# Reading a nanobody interface on uracil phosphoribosyltransferase, one change at a time

A tyrosine on a strand of the target meets the starting nanobody through both its framework and its CDR2 loop. It marks one side of a site that continues past a phenylalanine to helices and loops rich in arginine. The target is uracil phosphoribosyltransferase from Bacteroidota.

Target sequence: MVINLSEGHSLVSNWVAELRDTEIQKDRMRFRRNLERIGEVAAYEISKILPAVDREVTTALGTANAQVLAEQPVLTTILRAGLPLHQGLLNYFDQADCAFVSAYRKHHPDGSFEIALEYYSSPDIEDRILILSDPMLATGASLVKRRSGLRYQNPELAEIIGSVLK

Starting nanobody: EVQLVESGGGVVQPGGSLRLSCAASGSYFRIYMMAWYRQAPGKQRELVALIISSGSTGSADSVKGRFTISRVNAKDTVYLQMNSLRPEDTALYYCYMEAVVGSQEIEYWGQGTLVTVSS

In silico complex, binder last:
Amino acid sequence: MVINLSEGHSLVSNWVAELRDTEIQKDRMRFRRNLERIGEVAAYEISKILPAVDREVTTALGTANAQVLAEQPVLTTILRAGLPLHQGLLNYFDQADCAFVSAYRKHHPDGSFEIALEYYSSPDIEDRILILSDPMLATGASLVKRRSGLRYQNPELAEIIGSVLK
Amino acid sequence: EVQLVESGGGVVQPGGSLRLSCAASGSYFRIYMMAWYRQAPGKQRELVALIISSGSTGSADSVKGRFTISRVNAKDTVYLQMNSLRPEDTALYYCYMEAVVGSQEIEYWGQGTLVTVSS
């Protein structure tokens, strides 16, 4: 499933326009802040499609039921360009574990190369819901669902996997 | 202006421990990430551990469980606690920082501190 936050009218449209503007994008602090803002909005929208459970809450007016997240996702980002988006997600998924991915060229003796990944994670991401921050797609929300037993692969930077599986 | 000052390297026996430190000093800047990299002879420089502004950390699989990166509150100092050291951990260890100074993103590297693990 792919959710495009820049579809329709919103403040996200303003921030995307600034990211694309050839003069405004020269301000790298503002560029990072706009990416962070997009990450914060993405966290809100993604939370709506994550699994939830009922929980009783004692209020001043009595007992009420609330739906809360069943589990925290793992916030995953591609180093280093993805860090501003990642920060935005983390500002709201503030109990989430983090994982980081570095991509590099692995050269072979015959002169060819392959793209290899090394990742840096908190323990145990098996069977966890992953949210991947990809700055190449900063104009839209990115959501990645990891299937059980699958590991990170980054064969192409142009793909978004916008699905929620457990 | 901005300087990364590393310390704590040395020679240690297998199974031993070392604690590297890196202090950032200089002008006005906002730090987004600090990290430790290492480079063994004949190999490419590799990321060992990182810490981002929120305090979240990551470590390479080769050192997970043995190395811990940490940061002192309100100081621009990071540490790498290295336990259960192995000969393959022998390398020149570099402190790294990504920061914004003014409106520009800038990467800073330390000069490196040598860690040698041998009997």

All structures and binding outcomes here come from computation, not experiment. Residues are numbered sequentially along each chain, not by an antibody scheme. Each mutant carries one change to the nanobody and is compared with the parent, the best design so far.

## Y32D

Problem: In CDR1, Y32 rests against the target's R32. What happens when a negatively charged aspartate replaces the ring?

Solution: The change is predicted to impair binding severely, and the mutant cannot be placed reliably on the target. Opposite charges can attract, but aspartate probably offers too little nonpolar surface to stand in for the ring.

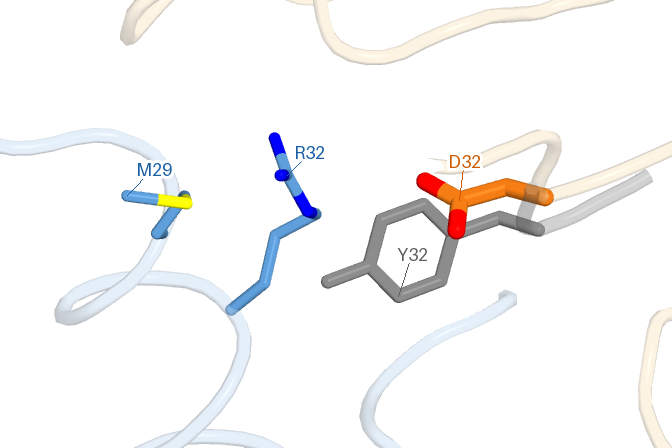
Y32D near target M29 and R32, with the old side chain gray, the new one orange and target residues blue. In every panel, a dashed line is a polar contact in that particular model; the text follows the consensus of the predictions, so the two can differ.

## S103N

Problem: S103 in CDR3 touches the target's D27 and shares a backbone hydrogen bond with its R28. How does asparagine compare?

Solution: Predicted binding is essentially unchanged, so the parent stays. Both contacts survive, although framework L47 loses its backbone hydrogen bond to target Y120. A bond between backbones can plausibly accommodate either small polar side chain.

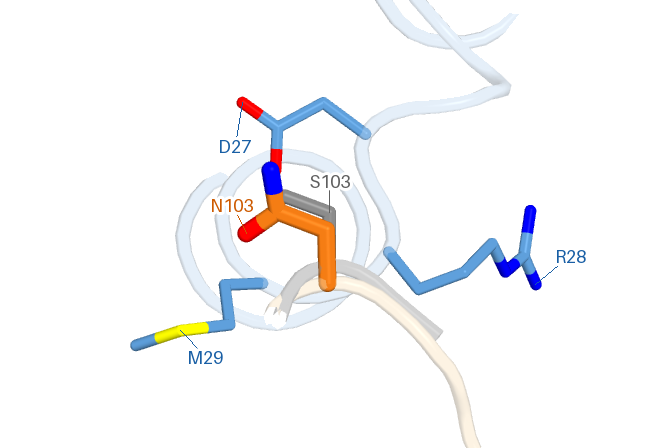
S103N beside target D27, R28 and M29.

## V100M

Problem: V100 in CDR3 lies against the target's M29. What does a longer, unbranched methionine do here?

Solution: It is predicted to improve binding, and this mutant becomes the parent. M100 keeps the contact with target M29 and also reaches R28. Its flexible nonpolar chain probably covers surface that valine is too short to reach.

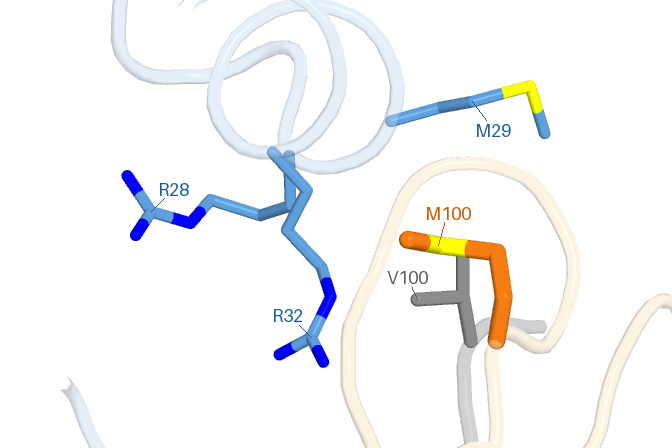
V100M with target R28, M29 and R32.

## G58Q

Problem: G58 in CDR2 only grazes the target's F100, Y120, S121 and S122. What follows from giving it a glutamine side chain?

Solution: A large loss of binding is predicted, and no dependable arrangement of the complex emerges. Glycine may let the nanobody backbone approach the target more closely than a side chain allows.

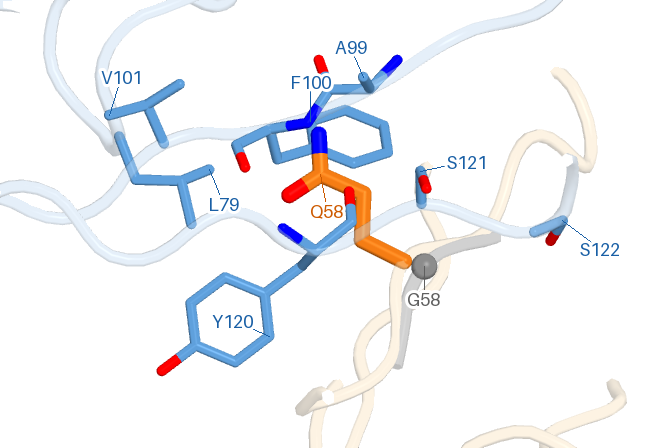
G58Q, laid onto the parent's pose, near target F100, Y120, S121 and S122.

## L50F

Problem: L50 in CDR2 nestles among the target's L79, F100 and Y120. How does phenylalanine fare in this hydrophobic patch?

Solution: This mutant is predicted to impair binding greatly. F50 touches the same residues, but the nanobody's M33, S56 and Y96 lose their packing against target L83, C98 and R80, respectively. The larger ring seems to prop the surfaces apart.

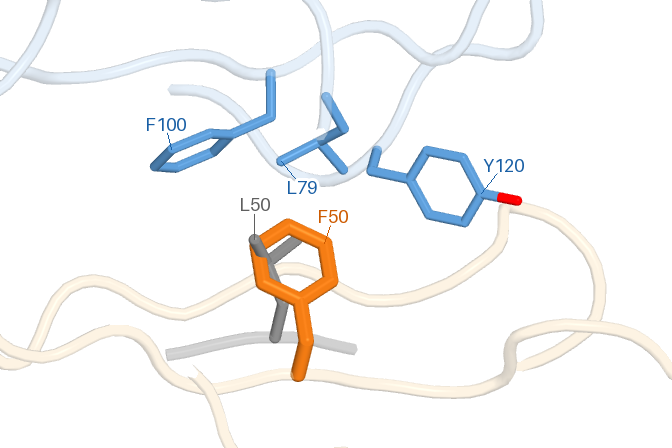
L50F among target L79, F100 and Y120.

## S103Y

Problem: In the current parent, S103 makes its backbone hydrogen bond with target R28. What if it becomes tyrosine?

Solution: Tyrosine is predicted to impair binding sharply, leaving the nanobody's position uncertain. Since asparagine is tolerated, the likely difficulty is bulk at the tip of CDR3.

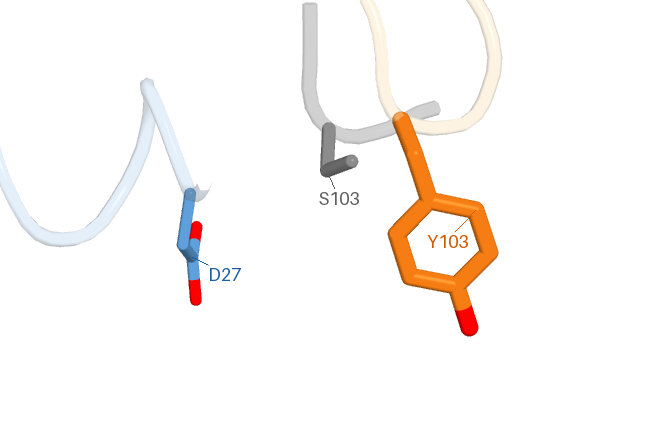
S103Y, laid onto the parent's pose, near target D27.

## E98W

Problem: E98 in CDR3 forms a salt bridge with target R32 in the starting design, but in the current parent it only brushes R32, R80 and L83. What comes of trading its charge for tryptophan?

Solution: The trade is predicted to improve binding, and the new parent carries both W98 and M100. The indole settles against target R80, A81, L83 and P84, probably filling a largely nonpolar space that glutamate uses poorly.

Its neighbors shift too. The nanobody's Y32 gains a hydrogen bond to target E36, and its R30 meets target R32 despite their like charges. The nanobody's F29 and M100 leave target M29, and M100 also leaves R28.

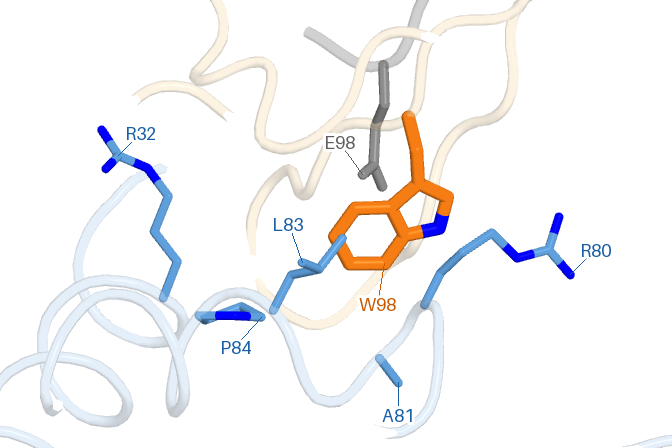
E98W with target R32, R80, A81, L83 and P84.

## Y96S

Problem: Y96 in CDR3 both leans on and hydrogen-bonds to the target's R80. What happens when it shrinks to serine?

Solution: The binding prediction hardly moves, and the parent is kept. S96 has no stable contact with the target, and the nanobody's L50 loses target L79. Perhaps Y96 is dispensable because the parent's W98 and E107 also engage R80.

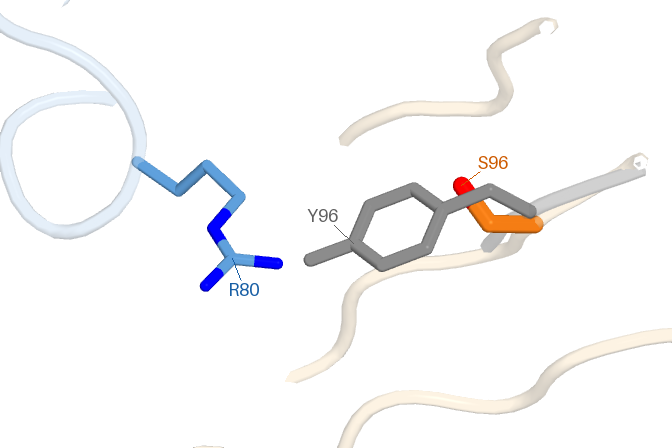
Y96S beside target R80.

## Y32L

Problem: The nanobody's Y32 now touches target R32, E36, L83 and P84, with a hydrogen bond to E36. How does leucine compare?

Solution: Leucine leaves predicted binding about level and is not carried forward. L32 retains only target R32, while the nanobody's I52 gains target L83. Its R30, S53 and W98 lose contacts with target R32, Q87 and P84, respectively. Repacking may compensate, but the contacts do not fully explain the tolerance.

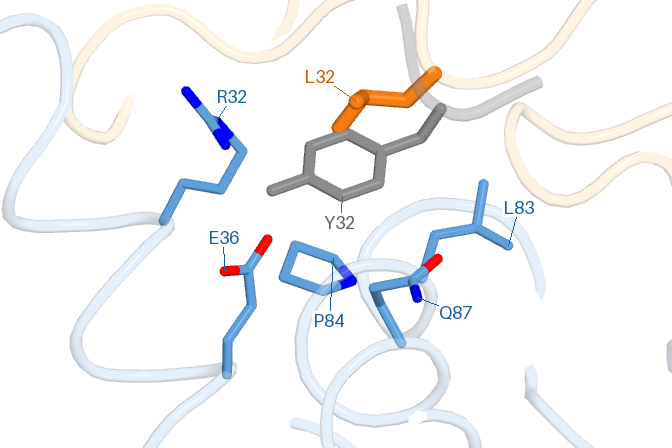
Y32L with target R32, E36, L83, P84 and Q87.

## V101I

Problem: The nanobody's V101, in CDR3, sits against target R28. What does isoleucine's extra carbon do?

Solution: It makes no appreciable difference to predicted binding, so valine remains. I101 touches the same arginine, suggesting that the added carbon finds little new surface.

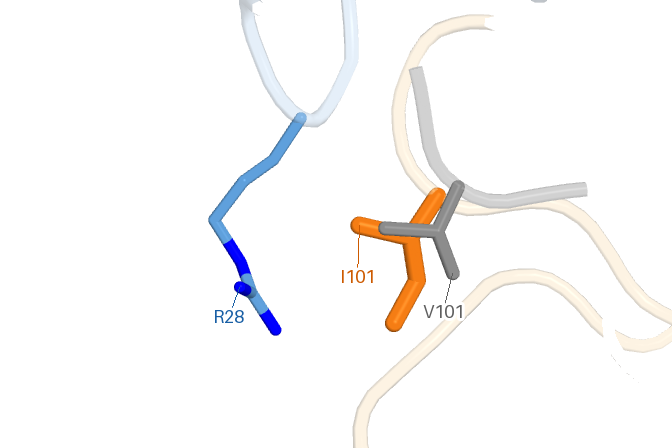
V101I next to target R28.

## S56P

Problem: S56 in CDR2 contacts the target's C98. What is the effect of proline, which restricts the backbone?

Solution: The mutant is predicted to bind about as well as the parent, which stays. P56 keeps target C98 and adds L90. The hydrogen bond to target Q87 passes from the nanobody's S53 to S54, and L50 loses target L79. These gains and losses may cancel.

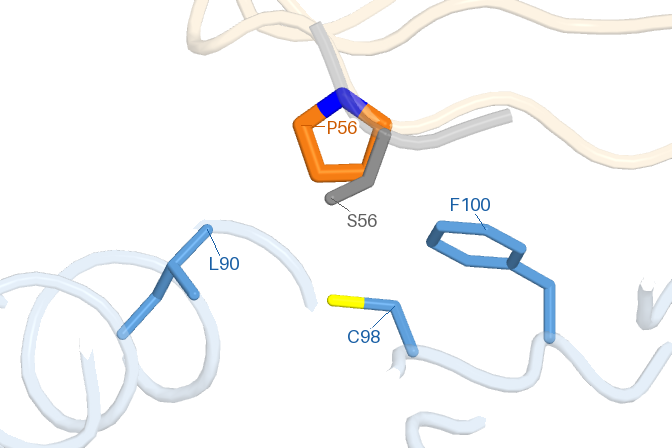
S56P near target L90, C98 and F100.

## G102D

Problem: G102 in CDR3 now makes a backbone hydrogen bond with target R28. What happens with an aspartate beside this arginine?

Solution: The change is predicted to impair binding. D102 touches R28 and hydrogen-bonds to its backbone, but forms no salt bridge. Meanwhile the nanobody's V101 loses R28, and S103 loses its backbone bond to target Q25. Glycine probably permits a loop shape that aspartate disturbs.

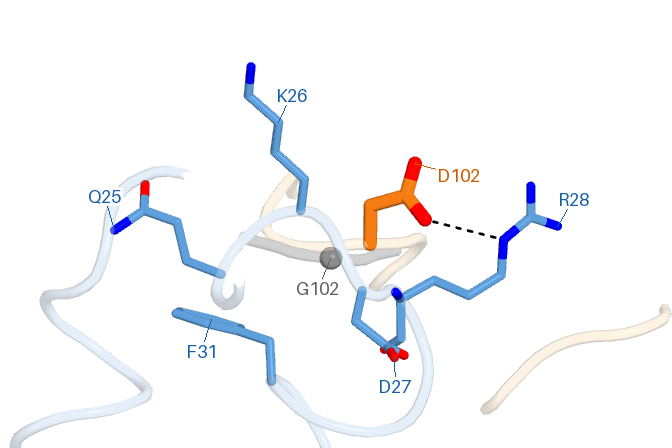
G102D with target Q25, K26, D27, R28 and F31.

## L50T

Problem: L50 still contacts target L79, F100 and Y120. How does the smaller, more polar threonine behave?

Solution: Threonine is predicted to impair binding heavily, and the model finds no convincing placement. It probably underfills the patch and brings a hydroxyl into nonpolar surroundings. Taken with L50F, this suggests a close fit to leucine's size and shape.

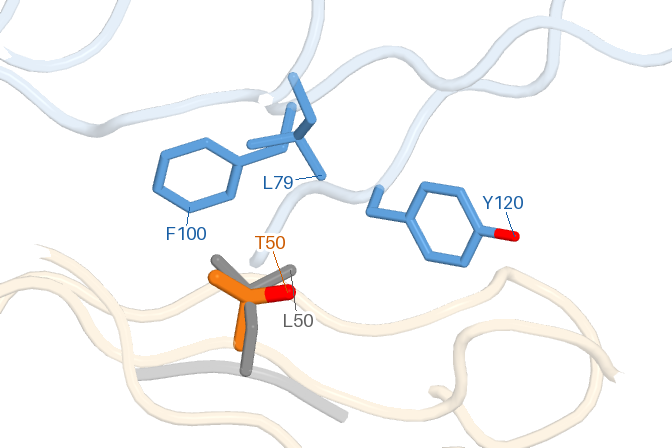
L50T among target L79, F100 and Y120.

## Y32F

Problem: The nanobody's Y32 touches target R32, L83 and P84 and hydrogen-bonds to E36. What if only its hydroxyl is removed?

Solution: Removing it is predicted to impair binding. F32 keeps the other contacts but loses E36. Yet leucine also lacks that bond and is tolerated, so the bond cannot be essential. The hydroxyl may matter specifically when a rigid ring occupies this space.

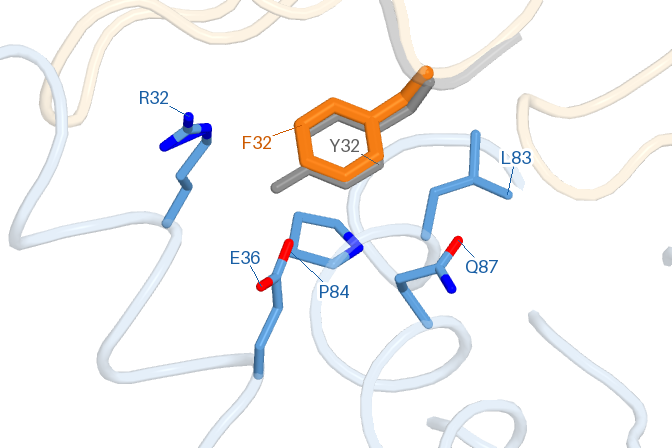
Y32F with target R32, E36, L83, P84 and Q87.

## M100V

Problem: With W98 present, the nanobody's M100 lies against target F31, R32 and P84. What does a return to valine do in this setting?

Solution: The reversal is predicted to impair binding. V100 makes only a glancing contact with target M29. Methionine is thus favored with or without W98, probably because its reach serves in both arrangements.

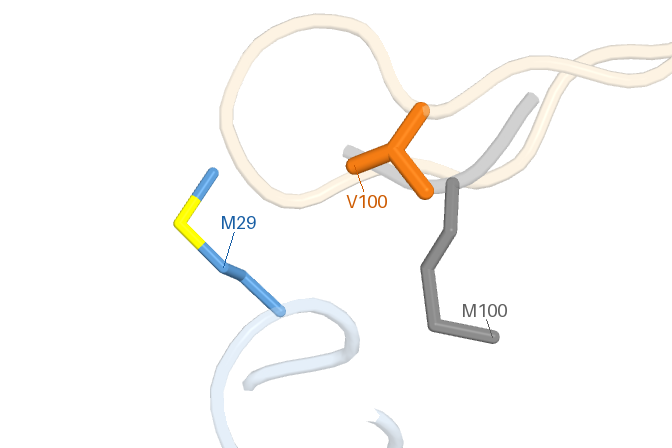
M100V near target M29, with the old binder laid onto the new pose.

## G58Y

Problem: G58 remains in light contact with target F100, Y120, S121 and S122. What does tyrosine do beside these aromatic and polar neighbors?

Solution: It is predicted to impair binding. Y58 lies against target F100, Y120 and S121, but the nanobody's L50 loses target L79 and Y120, and T57 loses a hydrogen bond to target S122. As with glutamine, crowding is the likely cause, though the ring's own contacts may partly offset it.

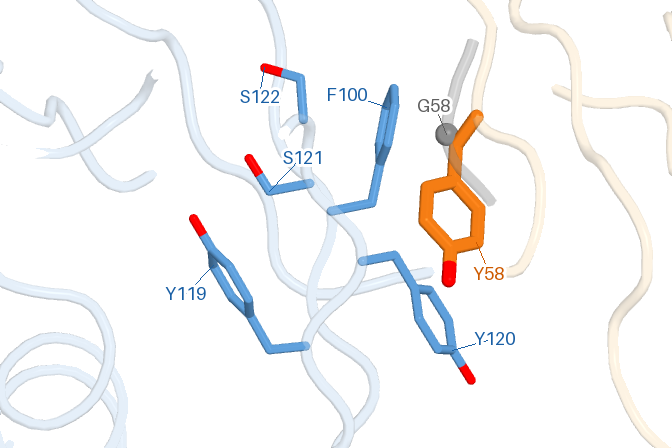
G58Y with target F100, Y119, Y120, S121 and S122.

## The resulting design

The best design carries V100M and E98W. It is predicted to bind far better than the starting nanobody, and its interface is modelled with confidence.

Final nanobody: EVQLVESGGGVVQPGGSLRLSCAASGSYFRIYMMAWYRQAPGKQRELVALIISSGSTGSADSVKGRFTISRVNAKDTVYLQMNSLRPEDTALYYCYMWAMVGSQEIEYWGQGTLVTVSS

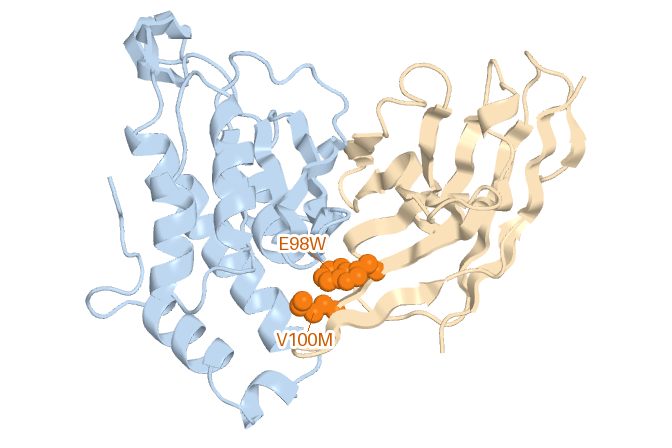
The final complex, with the target pale blue, the binder pale orange and the side chains changed by E98W and V100M as orange spheres.

## What this target wants

The predictions favor nonpolar side chains fitted to two regions. On the helical side, a large aromatic at nanobody position 98 covers target R80, A81, L83 and P84, while a long, flexible residue at 100 reaches target F31, R32 and P84. Nanobody position 32 suits tyrosine, which bonds to target E36, or leucine. Phenylalanine and aspartate are disfavored there.

On the strand side, the predictions favor leucine at nanobody position 50, against target L79, F100 and Y120, over both a larger ring and a smaller polar residue. Glycine is preferred at 58, where the surfaces come close.

At the tip of CDR3, backbone hydrogen bonds to target Q25 and R28 go with glycine at 102 and a small polar residue at 103. Nanobody positions 56, 96 and 101 tolerate the substitutions tried.

The predictions argue against adding bulk at nanobody positions 50, 58 and 103, and against placing an acid somewhere simply because a target arginine is near. A new contact is worth having only when weighed against what it displaces.